Design review of a minibinder against a RiboL-PSP-HEPN domain protein

The surface covered by the binder was a largely helical face, with adjoining loops, of a RiboL-PSP-HEPN domain-containing protein from Chloroflexota.

Target sequence, possibly one domain of the protein: MSQVEIVRLEQRLNSLFKRVGELDADPELQAHWARYLCILVSGYLETAVREVYGGYAERTSSLRVARFVLQRLDGVQNANMERILQTAGAFDEQWRDQLKDITEGDLKDAVDSIVNNRNQIAHGRDTGISYSVVHDYYQRVTKVVRLLQEQCGPE

Starting minibinder, 94 residues: MSARKLAKALRELAKDYPDDELLEVAESFERLKEAASSGDDFSSALEEFMDALAKAYIKYRDKKKKGSKEFLELFFEFLDYVQFLLDLQKERRR

Predicted structure:
Amino acid sequence: MSQVEIVRLEQRLNSLFKRVGELDADPELQAHWARYLCILVSGYLETAVREVYGGYAERTSSLRVARFVLQRLDGVQNANMERILQTAGAFDEQWRDQLKDITEGDLKDAVDSIVNNRNQIAHGRDTGISYSVVHDYYQRVTKVVRLLQEQCGPE
Amino acid sequence: MSARKLAKALRELAKDYPDDELLEVAESFERLKEAASSGDDFSSALEEFMDALAKAYIKYRDKKKKGSKEFLELFFEFLDYVQFLLDLQKERRR
């Protein structure tokens, strides 16, 4: 259930990144699309957080408890690394500490940069972010999603 | 979902939840459909639609906002359709 939604989004994003990368003959257009890709990656991360932890709640708790957890997860926005760690910690402090140790450095930087650039775009700012940078951030973000999936266990 | 069905869904959403950002998504999509048929101004129309779509997404990604669920369902349908639009844009720039 939650794996299907994440896989579907990843397949769509992978295809879109490939096509935007093929716009290298028109770098102004490619940069324009790179800003949209940044917004999409931030949305993918928010969806992935909700689906991973929501799926965990559905597998491990009663229907009423799982519904409460899902309602709380619907309130998570701007899923930077701090928010992701807070979400994990609400389930288990050891989950938060393990994720913090693993993500410190490159993974945290990529997640936070995607969210920061998305926020600047929302305020009408030209971030100057390039396609290649957003593509690299996306690859790092997918690694974070895998870490969340591994910690919560298979469905 | 076809372009016609997507356009209808966008108009219905903007009607159910009156908001300038949703209206602009619907109107820019209609202009994009016309530009796709004529070939004139297709790249400009696509950029305008994607700008409108991105602004609406930023506003409606808040799950607590009225209309968020309905918009997000359409938004993810547009991800498949955007792939087709990108291929068409690339062909027309050659």

All structures and binding outcomes here were predicted from modelled interfaces, and none was measured. Each design was made by mutating the template, meaning the best binder so far.

The first design put valine in place of Met50 and arginine in place of Phe76. Neither original residue had assignable contacts, because the starting binder could not be placed reliably on the target. Predicted affinity was lower than the template's, and both mutations were dropped. The placement stayed uncertain, leaving no structural explanation.

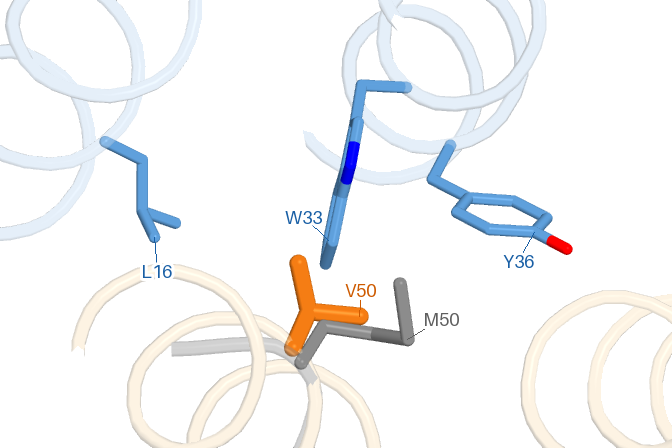
Valine (orange) in place of Met50 (gray, from the old binder laid onto the new pose), with target Leu16, Trp33 and Tyr36 (blue). Dashes in these pictures mark polar contacts in a single prediction; the text goes by what most predictions agree on, which may be fewer bonds.

Lysine in place of Glu47 and leucine in place of Ile58, both on binder helix 3, also replaced residues without defined contacts. Following these mutations, the binder was predicted to bind more strongly, and it became the template. A credible pose emerged, with Lys47 against target Leu29 and His32, and Leu58 against target Ile39, Arg118 and Ala122. Either or both may have helped seat the helix.

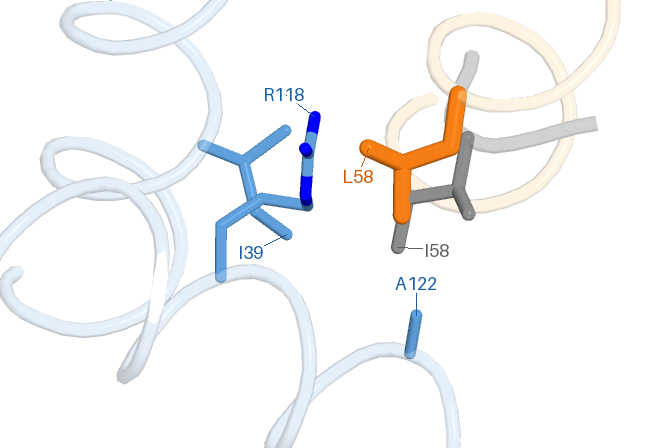
Leucine in place of Ile58, with target Ile39, Arg118 and Ala122.

Arginine was evaluated in place of Lys64, a loop residue that grazed target Gly75. This design was predicted to bind about as strongly as the template, which was retained. Arg64 only brushed target Gly75 and Gln77, suggesting a position too peripheral for an exchange of positive side chains to matter.

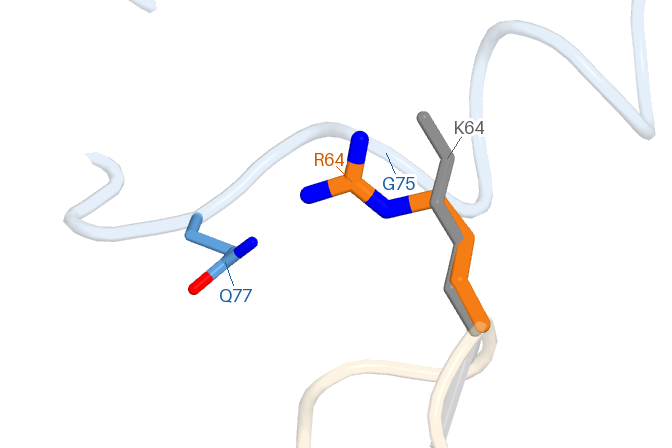
Arginine in place of Lys64, with target Gly75 and Gln77.

Binder Leu58 rested on target Ile39, Arg118 and Ala122. When tyrosine was introduced in its place, predicted binding weakened, so leucine stayed. The pose became unreliable, perhaps because a rigid aromatic ring was too large for this site.

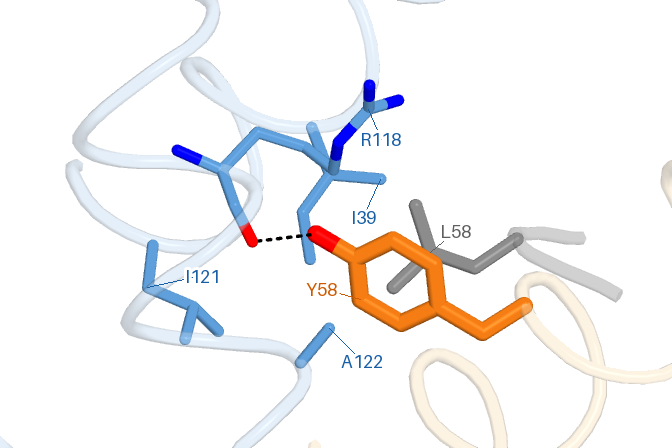
Tyrosine in place of Leu58, with target Ile39, Arg118, Ile121 and Ala122.

On binder helix 4, leucine went in place of Val82, which touched target Trp33. After this mutation, computed affinity was higher, and the design became the template. Leu82 reached both Trp33 and Tyr36 of the target, while binder Leu86 gained contact with target Leu23. The longer side chain probably covered the aromatic patch more fully.

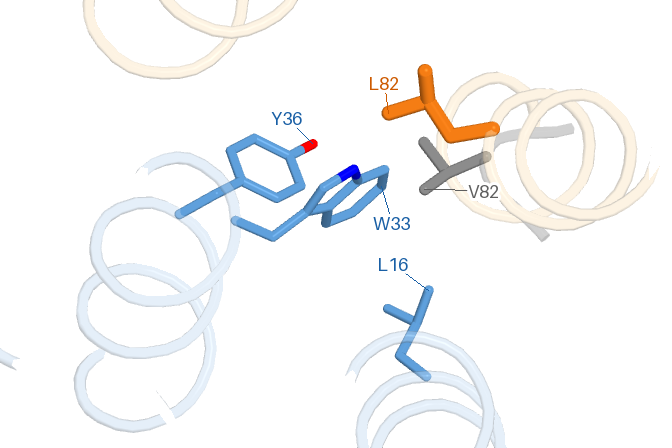
Leucine in place of Val82, with target Leu16, Trp33 and Tyr36.

Another design had methionine in place of Arg93, which lightly touched target Asp26. With it, the binder was expected to bind about as tightly, and arginine was kept. Met93 lay against target Leu23 and Asp26, but the added packing may only have offset the loss of a positive charge beside an acidic loop.

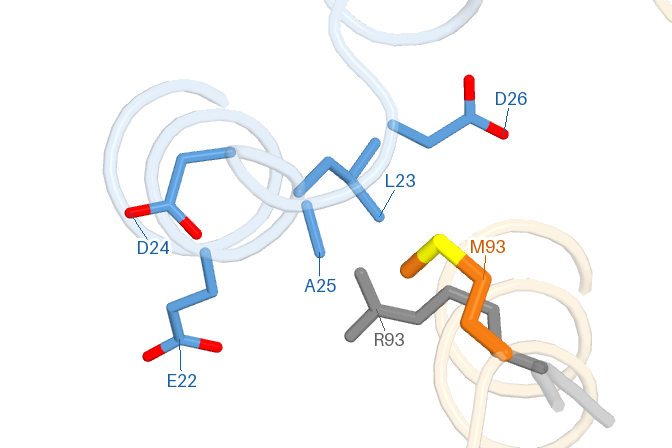
Methionine in place of Arg93, with target Glu22, Leu23, Asp24, Ala25 and Asp26.

Isoleucine in place of Phe75 replaced a ring that leaned on target Leu40. Modelled affinity was lower than the template's, and the mutation was discarded. Ile75 met target Tyr36 instead, and the binder shifted, pulling its Lys47 off target Leu29 and His32. New contacts, including a salt bridge from binder Glu73 to target Arg12, apparently did not compensate.

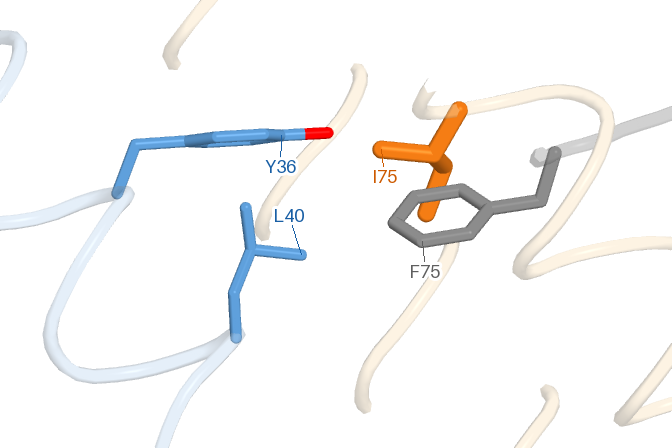
Isoleucine in place of Phe75, with target Tyr36 and Leu40.

One design combined leucine in place of Lys63, phenylalanine in place of Leu86 and isoleucine in place of Lys90. Lys63 had no consistent partner, Leu86 touched target Arg19, Leu23 and Trp33, and Lys90 formed a salt bridge with target Glu22. Following these mutations, the binder was predicted to bind far more weakly, and none was kept. Leu63 remained unengaged and Phe86 added target Val20, but Ile90 could not form the bridge, and binder Lys64 came near the similarly charged target Arg50. Poorer electrostatics was a plausible cause, though no mutation was tested alone.

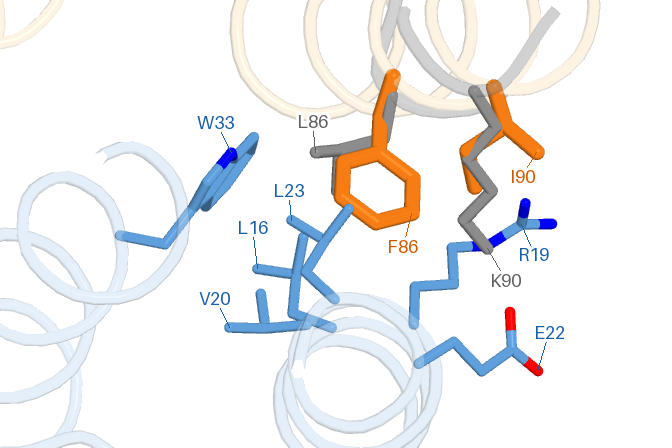
Phenylalanine in place of Leu86 and isoleucine in place of Lys90, with target Arg19, Val20, Glu22, Leu23 and Trp33.

Valine in place of Leu53 was evaluated with tryptophan in place of Leu82. Leu53 skimmed target Tyr36, while Leu82 sat against target Trp33 and Tyr36. This design was predicted to bind far more weakly than the template and was set aside. No dependable pose remained. Tryptophan may have crowded the target's rings, although the shorter valine could also have contributed.

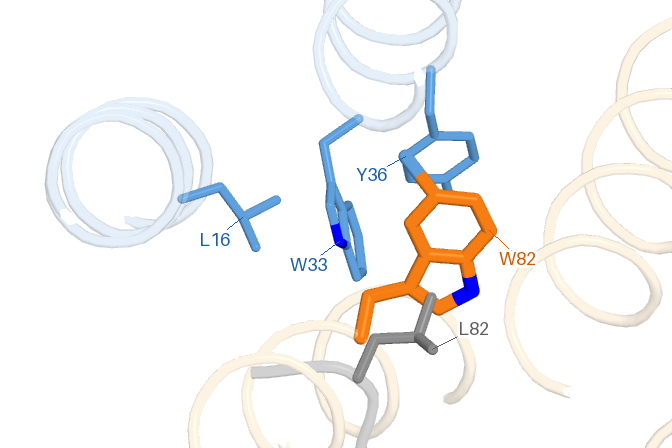
Tryptophan in place of Leu82, with target Leu16, Trp33 and Tyr36.

Binder Asp80 formed a salt bridge with target Arg12. When glutamine was introduced in its place, predicted binding was greatly weakened, so aspartate stayed. The binder could no longer be positioned with confidence, suggesting that the charge pair anchored helix 4 in a way a neutral amide could not.

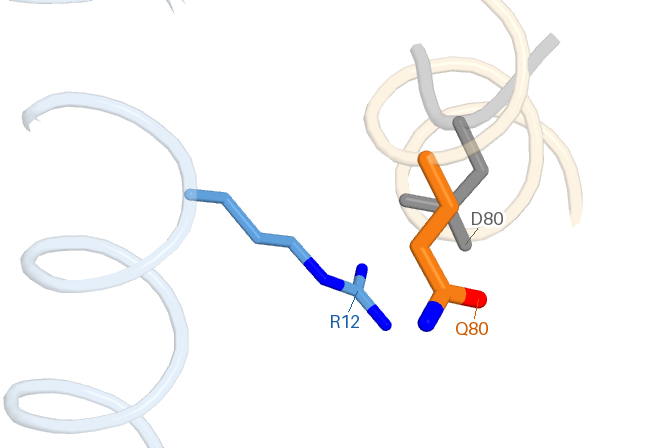
Glutamine in place of Asp80, with target Arg12.

Next came methionine in place of Leu46 and leucine in place of Arg61. Leu46 just reached target Trp33. Arg61 touched target Gly43, hydrogen-bonded to Ser42 and formed a salt bridge with Glu46, while lying near the target's positive Arg118. After these mutations, predicted affinity was far higher, and both entered the template. Met46 settled on target Trp33, and Leu61 touched target Gly43 and made a backbone hydrogen bond with target Arg50. Binder Ala54, Tyr57 and Leu86 gained packing, although Lys47 lost contacts. Closer nonpolar packing may have outweighed the lost polar bonds, but each mutation's share was unknown.

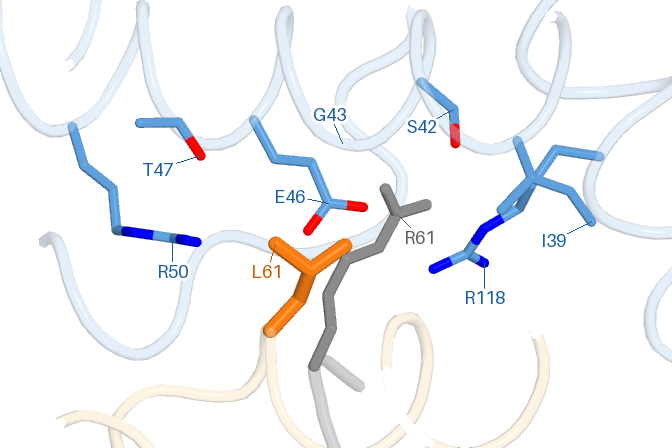
Leucine in place of Arg61, with target Ser42, Gly43, Glu46, Arg50 and Arg118.

A further design put leucine in place of Met50 and asparagine in place of both Phe76 and Leu79. Met50 touched target Trp33 and Tyr36, Phe76 touched target Arg8, Leu9 and Arg12, and Leu79 touched target Arg12 and Leu40. With all three, the binder was expected to bind more tightly, and it became the template. Leu50 kept both aromatic partners and added target His32, Asn76 retained target Arg12, and Asn79 hydrogen-bonded to target Tyr36. Binder Ser43 and Lys47 also engaged target Asp26. Together these gains possibly outweighed hydrogen bonds lost at binder Leu61 and Gln83.

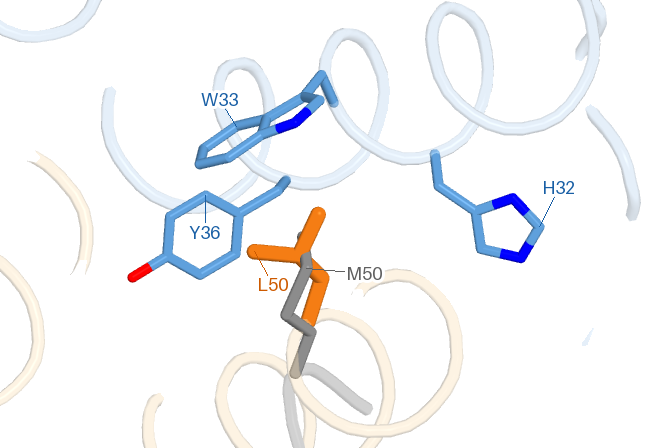
Leucine in place of Met50, with target His32, Trp33 and Tyr36.

Phenylalanine then went in place of both Leu53, which contacted target Tyr36, and Tyr57, which covered target Ile39, Leu40 and Gly43. Predicted affinity was far below the template's, and neither mutation was adopted. Both rings kept the same partners, so local contacts did not explain the drop. The cause may have been indirect, since binder Lys47 lost its bridge to target Asp26, and binder Leu50 and Asp51 lost their hold on target His32.

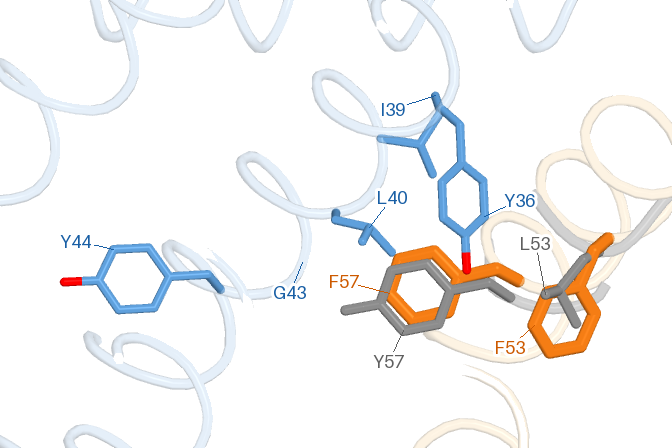
Phenylalanine in place of Tyr57 and Leu53, with target Tyr36, Ile39, Leu40, Gly43 and Tyr44.

Threonine in place of Phe75 was evaluated with isoleucine in place of Leu88. Phe75 now touched target Tyr36 and Leu40, whereas Leu88 had no lasting contact. This design was predicted to bind about as strongly as the template, which stood. Thr75 only grazed those partners, Ile88 stayed free, and binder Ala54 and Leu82 lost some packing. The ring thus seemed dispensable in this template, and the earlier isoleucine penalty may have come from the shifted pose.

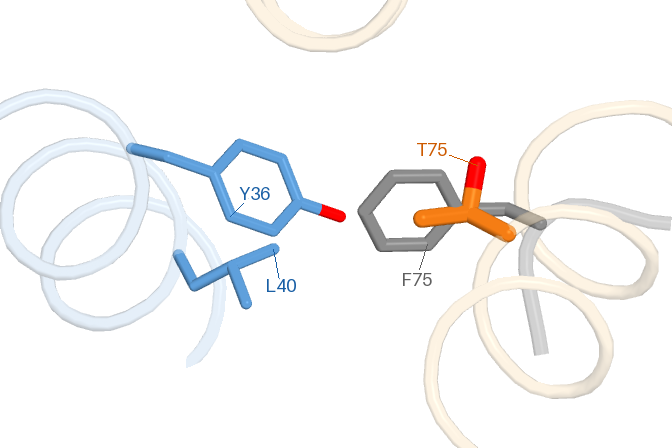
Threonine in place of Phe75, with target Tyr36 and Leu40.

Glycine in place of Ala54, arginine in place of Leu61 and methionine in place of Gln89 were tried together. Ala54 touched target Tyr36 and Ile39, Leu61 now touched target Glu46, and Gln89 had no regular partner. When these were introduced, predicted binding was essentially unchanged, and the template was kept. Gly54 made little contact, Arg61 bridged to target Glu46 while again nearing target Arg118, and Met89 reached target Leu29. Binder Lys47 lost its salt bridges. Gains and losses may have cancelled, which cautioned against crediting the earlier large gain to Leu61 alone.

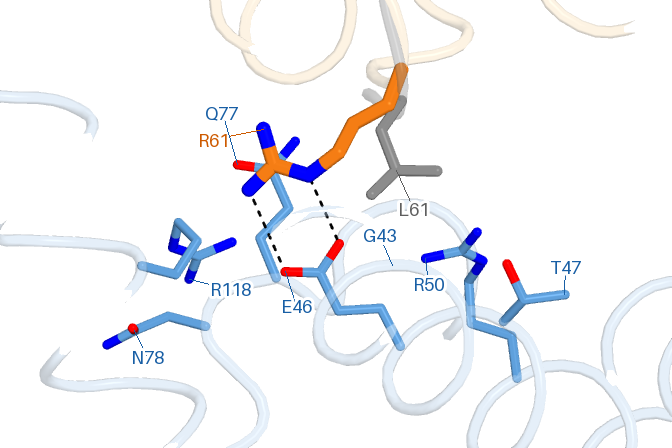
Arginine in place of Leu61, with target Glu46, Gln77 and Arg118.

The best design overall carried Met46, Lys47, Leu50, Leu58, Leu61, Asn76, Asn79 and Leu82. It had a confidently modelled interface and was predicted to bind far more strongly than the start.

Its sequence: MSARKLAKALRELAKDYPDDELLEVAESFERLKEAASSGDDFSSAMKEFLDALAKAYLKYLDKKKKGSKEFLELFNEFNDYLQFLLDLQKERRR

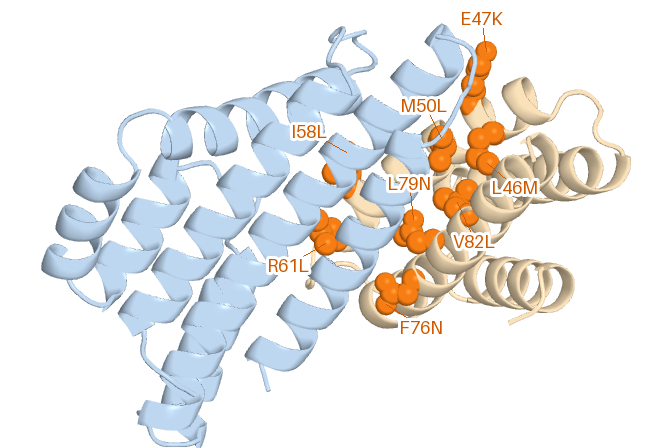
The whole final complex, with the target pale blue, the binder pale orange and side chains that differ from the start as orange spheres.

The predictions favored a mostly aliphatic core on binder helices 3 and 4. Met46, Leu50, Leu82 and Leu86 gathered around the target's Trp33 and Tyr36, while binder Tyr57 and Leu58 covered the patch around target Ile39. Leucine at 58 and 82 had support from single mutations, whereas Met46, Leu50, Leu61 and the hydrogen-bonding Asn79 were supported only in combination.

Around that core, the favored design matched the target's charges. Binder Asp80 paired with target Arg12, the best-supported bridge, and Asp87 with target Arg19, while binder Lys47, Lys90 and the replaceable Arg93 faced the target's acidic stretch from Glu22 to Glu28. The predictions argued against glutamine at binder position 80, tyrosine at 58 and isoleucine at 75. They also disfavored the combinations that put tryptophan at 82, phenylalanine at 53 and 57, or phenylalanine at 86 with no charge at 90.